Reshaping an antibody Fv against a bacterial restriction endonuclease

The residue to watch was the methionine at the very start of the target, which offered both a greasy side chain and a backbone open to hydrogen bonds. It belonged to a bacterial restriction endonuclease, or possibly one domain of it.

The target sequence: MLRIDTVLTNQELMDVFKCGNAGGMRRSKKTNSLVLIFDHTKHLYDDVWKGDTLHYTGMGAEGEQQLDFQQNKTLVESRTNGVKVHLFEVFEPKKYSYIGEVYLADEPYQEKQKDKNGLLRNVWIFPLKRK

The starting antibody: VH: QVQLQQSGAELARPGASVKLSCKASGYTFDSFESNWVKQRTGQGLEWIGEIFEVIGKTYYNEKFKGKATLTADKSSSTAYMQLSSLTSEDSAVYFCTRSSLGGISSGNYFAYWGQGTLVTVSA VL: QAVVTQESALTTSPGETVTLTCRSSTGSVTHYNGANWVQEKPDHLFTGLIGGASNRVPGVPARFSGSLIGDKAALTITGAQTEDEAIYFCALLLGKDLVFGGGTKLTVL

The two are predicted to dock like this:
């Protein structure tokens, strides 16, 4: 088991989790896991810790986000389907710090955020807590 | 069937080093983690350390830092443990273990066990 | 140093249900602690049974189940068999270290 605060490169993360090389939500069926990336060095999403709860923005860089789309759906269903959710934070480029397993602690909700083109749209926010 | 084959018994003098090996077979996936465990007669089990073989990342029990060094050869599916500066306290049976899944899922560290390697340190 | 505590010995009979427990000196056992259960039979024959508190190793008989009960990890053998006579170790991730309990000797009479 990875220890909290272990730092991996992107390639090491991919090799351990058998997931893709990009994106903030990376599914691996081989390890039956979902890897979430909170990247403080990028400004596409307004992810934020509020106390012990991470308010994590769902997938969809453009236009209205859908709760049943790809890994948004995986994250919702992770409450009941046995998929383990792992969080990494990036404070410096190419350094992925392991935060631990997280779970969806409250119902997802919508808010308005700018998309990659600067246009306001509804996004889905997932309230996550550490296990 | 996953099988772990450990190297043969070691007889060493105080101050020497030994290098134990553990070869895995029956795996089709190389992201597993290996652990090493010490068993002295009548003293139960002690965890020595863990290696993520695919990336070479290691975690050590603080008690064994400087005593044990974990390495792996991914191409041969073989994990190694070197014990240095041997004393009589290092006389024990040493086991390698492996997880059943890629190291971060299910938390199953001790699924598969090797047969053990006896290390005897005598003056 | 964190300590993991198990019953030193338990006795059961064939067909009975028996539960072994695993406690941490540092607090309640949670899913983060990744409880593992391991069986030792004579001549250092070790077999992994359970990991992640409840995940059975492939090929382990269904009579072995793992759970979290109150503040402890538990191994339950439902319908114990004579070949289940063995020593059972639990291990927990406590902080950064994996820590074994002292083992429970199960006698099946």
């Amino acid at each position: 088991m990875l220890r909290i605060d272990t730092v991996l490169t992107n390639q090491e993360l991919m090799d351990v989790f058998k997931c893709g090389n990009a994106g903030g939500m990376r599914r691996s069926k081989k390890t039956n896991s979902l890897v979430l990336i909170f990247d403080h060095t990028k400004h596409l999403y307004d992810d934020v810790w509020k106390g012990d709860t991470l308010h994590y923005t769902g997938m969809g860089a453009e236009g209205e986000q859908q709760l049943d789309f790809q890994q948004n759906k995986t994250l919702v269903e992770s409450r009941t389907n046995g998929v383990k959710v792992h969080l990494f934070e990036v404070f410096e480029p190419k350094k992925y710090s392991y935060i631990g397993e997280v779970y969806l602690a409250d119902e997802p909700y919508q808010e308005k955020q700018k998309d990659k083109n600067g246009l306001l749209r509804n996004v889905w926010i997932f309230p996550l807590k550490r296990k | 069937q996953v099988q772990l084959q450990q190297s043969g018994a070691e007889l060493a003098r105080p101050g020497a080093s030994v290098k134990l090996s553990c070869k895995a077979s029956g795996y089709t996936f190389d992201s597993f983690e290996s652990n090493w465990v010490k068993q002295r007669t009548g003293q139960g089990l002690e965890w020595i350390g863990e290696i993520f073989e695919v990336i070479g990342k290691t975690y050590y029990n603080e008690k064994f830092k400087g005593k044990a060094t974990l390495t792996a050869d991914k191409s041969s599916s073989t994990a190694y443990m070197q014990l240095s500066s041997l004393t009589s306290e290092d006389s024990a049976v040493y086991f390698c273990t492996r997880s059943s899944l890629g190291g971060i899922s299910s938390g199953n560290y001790f699924a598969y066990w090797g047969q053990g390697t006896l290390v005897t340190v005598s003056a | 140093q964190a300590v993991v505590t198990q019953e030193s010995a338990l006795t059961t009979s064939p067909g009975e249900t028996v539960t072994l427990t695993c406690r941490s000196s540092t607090g309640s056992v949670t899913h983060y602690n990744g409880a593992n259960w391991v069986q030792e039979k004579p001549d250092h024959l070790f077999t992994g049974l359970i990991g992640g508190a409840s995940n059975r190793v492939p090929g382990v008989p269904a009579r072995f189940s793992g759970s979290l009960i109150g503040d402890k990890a538990a191994l339950t053998i439902t319908g114990a068999q004579t070949e289940d006579e063995a020593i059972y170790f639990c291990a927990l991730l406590l902080g950064k270290d994996l820590v074994f309990g002292g083992g429970t000797k199960l006698t099946v009479l």

Every structure and binding effect here was computed rather than measured, and could be mistaken. Numbering ran sequentially along each chain; antibody residues carry a VH or VL label, and all others are the target's.

At the outset, VH Glu33 and VH Glu50 hydrogen-bonded to the backbone of Met1. VH Tyr59 lay against Arg3, while VH Val54 and VH Ile55 rested on the helix bearing Val16. Each mutant was built on the best design so far, the template.

1. Predicted binding with phenylalanine in place of VH Tyr59 and glycine in place of VL Leu93 worsened sharply. The tyrosine had hydrogen-bonded to Thr6 and the Arg3 backbone, and the leucine had covered Met1 and Arg3. No reliable pose emerged, perhaps because a hydroxyl and a nonpolar surface vanished together.

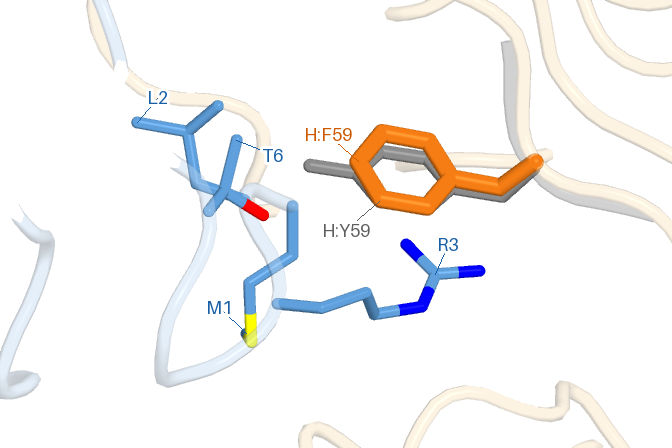
Phenylalanine in place of VH Tyr59 near Arg3 and Thr6, with the old side chain gray, the new one orange and target residues blue. Each close-up shows one of several predicted models, with close polar atoms joined by dashes; the description keeps to bonds found in a majority of the models.

2. With threonine in place of VH Phe29, tyrosine in place of VH Glu50, leucine in place of VH Ile55 and arginine in place of VL Tyr32, the modelled interface was likely far worse than the template's. The antibody could not be placed with confidence. Losing the salt bridge from VH Glu50 to Arg3 was one suspect among several.

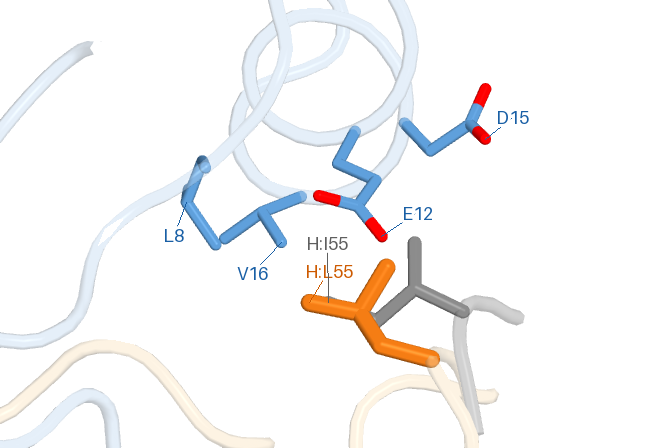
Leucine in place of VH Ile55, near Glu12 and Val16.

3. Now, when it came to isoleucine in place of VH Phe52 and valine in place of VH Ile104, predicted binding got better. VH Ile52 kept Leu2 but let go of Met1, while VH Val104 kept Phe17 and traded Leu2 and His86 for Val16. Smaller branched side chains may have suited this nonpolar patch. This mutant became the template.

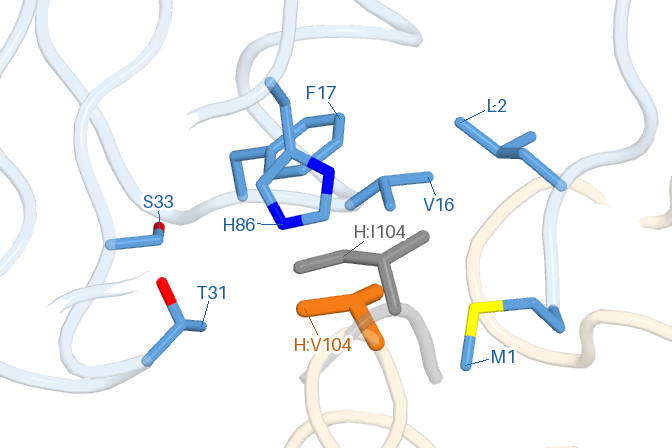
Valine in place of VH Ile104, near Leu2, Val16, Phe17 and His86.

4. Computed binding with arginine in place of VH Ile55, phenylalanine in place of VH Tyr59, tyrosine in place of VH Ser106 and valine in place of VL Tyr32 worsened greatly. The old residues had met the helix, Arg3, Thr6 and Ile4, and grazed Met1. Without a trustworthy pose, the blame could not be divided.

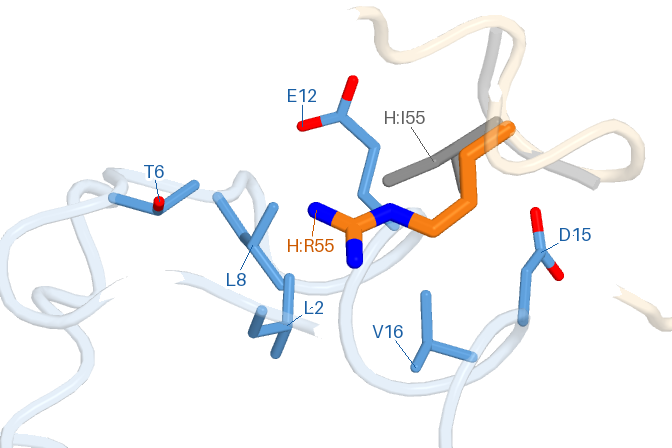
Arginine in place of VH Ile55, near Glu12, Asp15 and Val16.

5. With phenylalanine in place of VH Ile55 and leucine in place of VL Tyr32, the predicted interface looked much poorer than the template's. The isoleucine had fitted against Glu12 and Val16, the tyrosine against Ile4. A rigid ring may have crowded the helix, though the pose was too uncertain to tell.

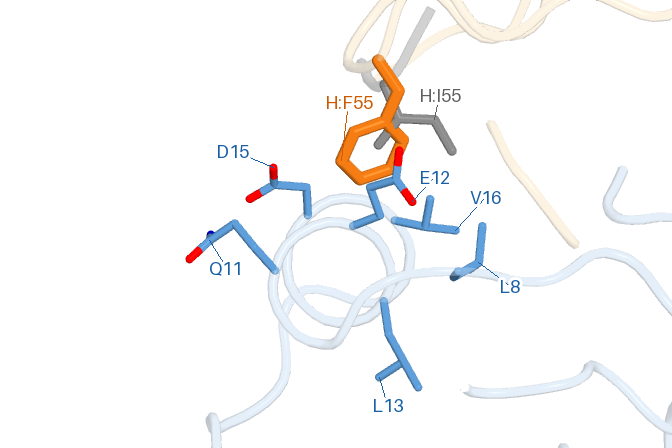
Phenylalanine in place of VH Ile55, near Leu8, Glu12 and Val16.

6. As for isoleucine in place of VH Val54, again with leucine in place of VL Tyr32, expected binding got worse. VH Ile54 still met Asp15 and Val16, while VL Leu32 lay against Lys131 instead of Ile4. Since this leucine allowed a pose, VH Phe55 was the likelier cause of the previous collapse.

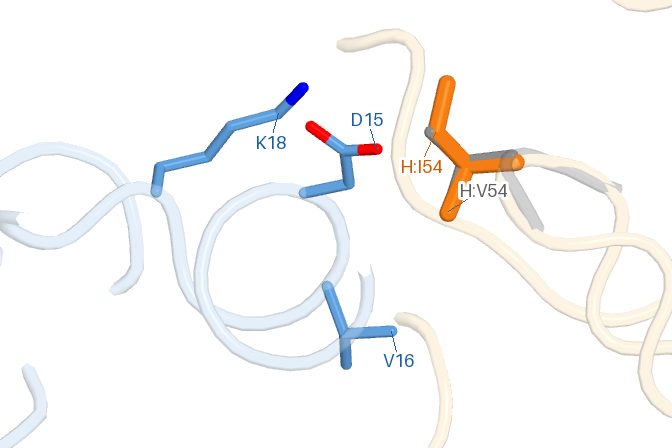
Isoleucine in place of VH Val54, near Asp15, Val16 and Lys18.

7. Predicted binding with aspartate in place of each of VH Glu33, VH Ser106 and VH Gly107, plus phenylalanine in place of VH Tyr109, improved. Their own contacts hardly changed: VH Asp33 bonded to the Met1 backbone, VH Phe109 leaned on that residue, and the other aspartates only brushed it. Extra negative charge may have complemented the target's amino terminus. Elsewhere, VH Val104 gained packing with Leu2 and His86 and a backbone bond to Leu2, while VL Tyr32 left Ile4. All four mutations went forward.

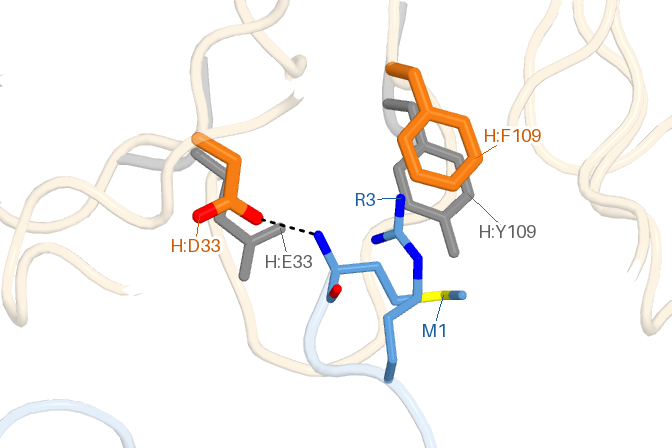
Phenylalanine in place of VH Tyr109 and aspartate in place of VH Glu33, near Met1 and Arg3.

8. With phenylalanine in place of VH Tyr59 and tyrosine in place of VH Ser105, the modelled interface was likely worse than the template's. VH Phe59 still lay on Arg3 but, lacking a hydroxyl, bonded to neither it nor Thr6. VH Tyr105 lost the serine's hydrogen bond to Glu101. Either polar loss could have mattered.

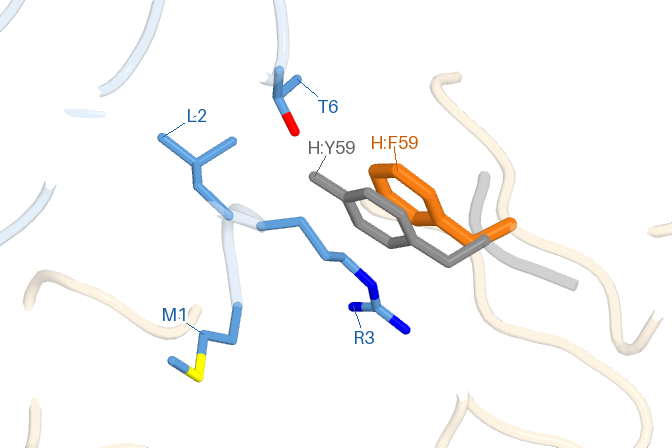
Phenylalanine in place of VH Tyr59, near Arg3 and Thr6.

9. When it came to glutamine in place of VH Asp30 and leucine in place of VH Tyr59, predicted binding got far worse. The aspartate had only skimmed Lys18 and Lys30, and the glutamine found no steady partner. Leucine preserved the packing on Arg3 without the tyrosine's hydrogen bonds, probably the greater loss.

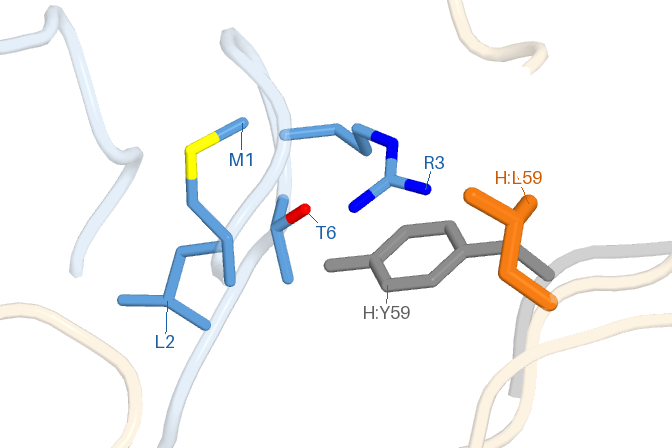
Leucine in place of VH Tyr59, near Arg3 and Thr6.

10. Computed binding with alanine in place of VH Gly103, glycine in place of VH Ser105, lysine in place of VH Asn108 and arginine in place of VL Tyr32 held about level. VH Gly105 exchanged the Glu101 bond for a backbone bond to Lys84, and VH Val104 lost Leu2. VL Arg32 gripped Lys131 as the tyrosine by then had, while the alanine and lysine made little or no contact. The template stayed.

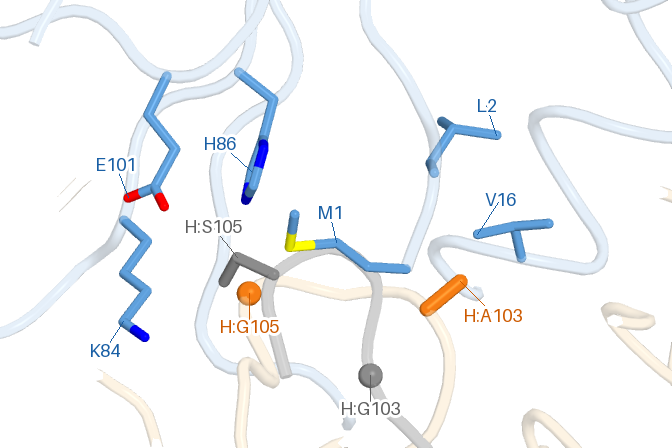
Glycine in place of VH Ser105 and alanine in place of VH Gly103, near Leu2, Lys84 and Glu101.

11. With threonine in place of VH Asp30 and arginine in place of VL Tyr32, the predicted interface was likely better than the template's. The threonine remained marginal, but the arginine, a long hydrogen-bond donor, reached the backbone of Arg130 as well as Lys131. VH Val104 left Leu2 and Phe17 and, with VH Ser105, made backbone bonds to Glu101, while VH Asp106 settled against Lys84. This wider polar network plausibly explained the gain, and both mutations were kept.

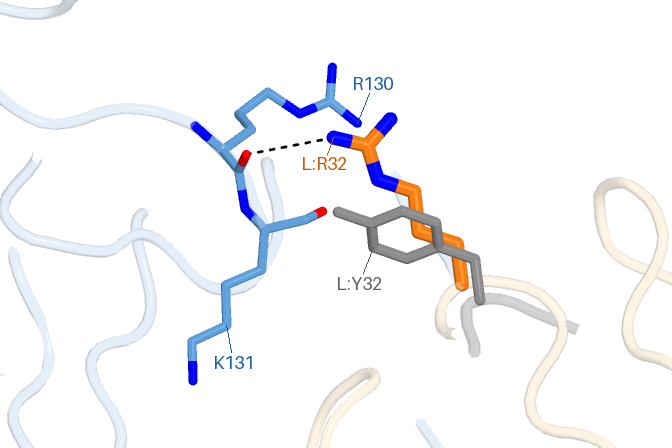
Arginine in place of VL Tyr32, near Arg130 and Lys131.

12. Now, with proline in place of VH Gly102 and glycine in place of VH Ser105, expected binding got worse. Proline, which has no amide hydrogen, lost the backbone bond to Leu2. VH Gly105 bonded to Lys84 instead of Glu101, and VH Asp106 lost its salt bridge with Lys84. Renewed packing by VH Val104 apparently could not compensate.

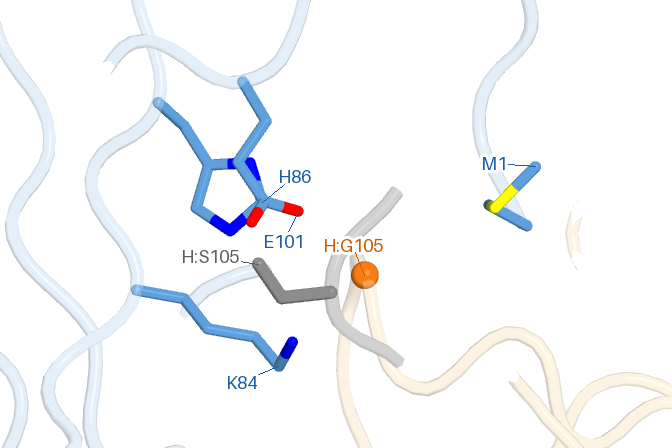
Glycine in place of VH Ser105, near Lys84 and Glu101.

13. Predicted binding with leucine in place of VH Tyr59, tyrosine in place of VH Gly103, alanine in place of VH Val104 and asparagine in place of VL Leu98 worsened steeply. VH Tyr103 picked up Val16, and VL Asn98 grazed Arg3 like its predecessor. That was probably outweighed by VH Leu59 dropping the Arg3 and Thr6 bonds, and VH Ala104 the Glu101 bond.

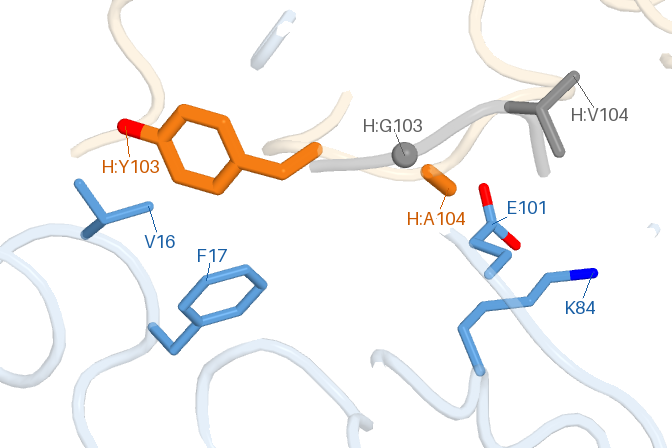
Tyrosine in place of VH Gly103 and alanine in place of VH Val104, near Val16, Lys84 and Glu101.

14. With lysine in place of VH Val54 and glutamate in place of VH Tyr59, the modelled interface appeared far worse than the template's. Where valine had rested on Asp15 and Val16, lysine brought a presumably repulsive charge near Lys18. Glutamate touched Arg3 without the tyrosine's hydrogen bonds. The pose shifted, and the Glu101 bonds went too.

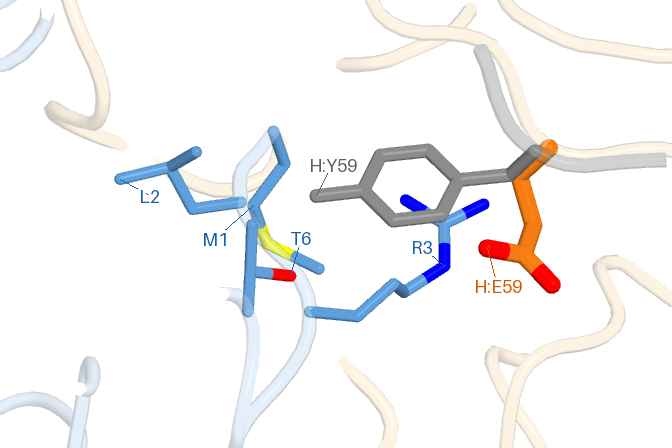
Glutamate in place of VH Tyr59, near Arg3 and Thr6.

15. As for histidine in place of both VH Ile55 and VH Gly103, predicted binding got much worse. No dependable pose remained to explain it. One polar ring replaced aliphatic packing on the helix, and the other may have crowded the space beside Met1 and His86.

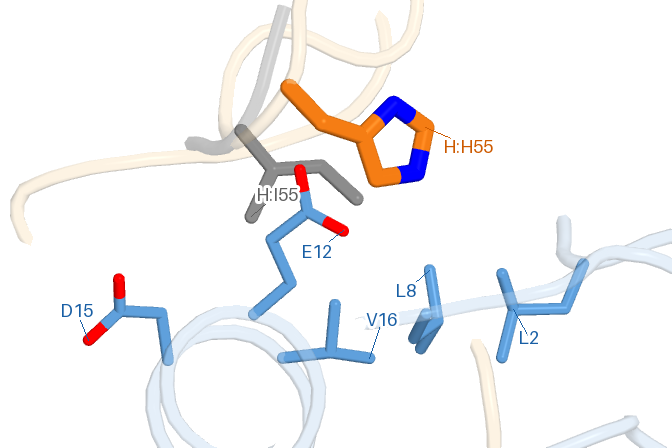
Histidine in place of VH Ile55, near Glu12 and Val16.

16. Computed binding with isoleucine in place of VH Leu101 and glutamine in place of VH Gly102 worsened. The first lost contact with Val16; the second gave up the Leu2 backbone bond and merely brushed Lys30 and Thr31. The bonds to the target's Glu101 also disappeared, suggesting that the loop had changed shape.

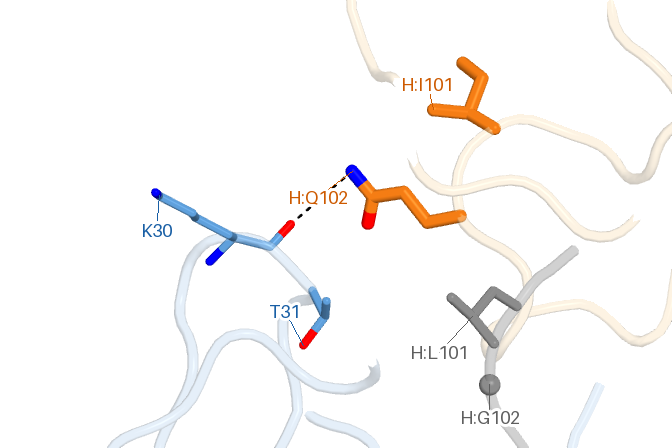
Glutamine in place of VH Gly102 and isoleucine in place of VH Leu101, with Lys30 and Thr31.

So the best design was mutant 11, which also carried the mutations of mutants 3 and 7. It was predicted to bind far better than the starting antibody, through a confidently modelled interface.

Its sequence: VH: QVQLQQSGAELARPGASVKLSCKASGYTFTSFDSNWVKQRTGQGLEWIGEIIEVIGKTYYNEKFKGKATLTADKSSSTAYMQLSSLTSEDSAVYFCTRSSLGGVSDDNFFAYWGQGTLVTVSA VL: QAVVTQESALTTSPGETVTLTCRSSTGSVTHRNGANWVQEKPDHLFTGLIGGASNRVPGVPARFSGSLIGDKAALTITGAQTEDEAIYFCALLLGKDLVFGGGTKLTVL

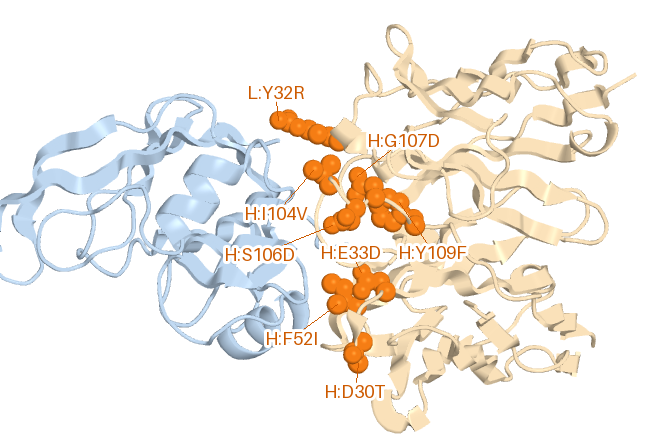
The final complex, with the target pale blue, the antibody pale orange and side chains that differ from the start as orange spheres.

What, then, did this target want? At its amino terminus, the predictions favored acids at VH 33 and VH 50, with nonpolar side chains at VH 52, VH 109 and VL 93. They favored tyrosine at VH 59, for packing and hydrogen bonding together, and compact aliphatic residues at VH 54, VH 55 and VH 101 against Val16. Farther out, they preferred glycine at VH 102 beside Leu2, serine at VH 105 for Glu101, aspartate at VH 106 for Lys84, and arginine at VL 32 for the target's far end.

No mutation was tried alone, so these remained inferences. Still, the predictions argued against replacing VH Tyr59 or VH Ile55, putting positive charge near Lys18, or giving up the flexibility of VH Gly102.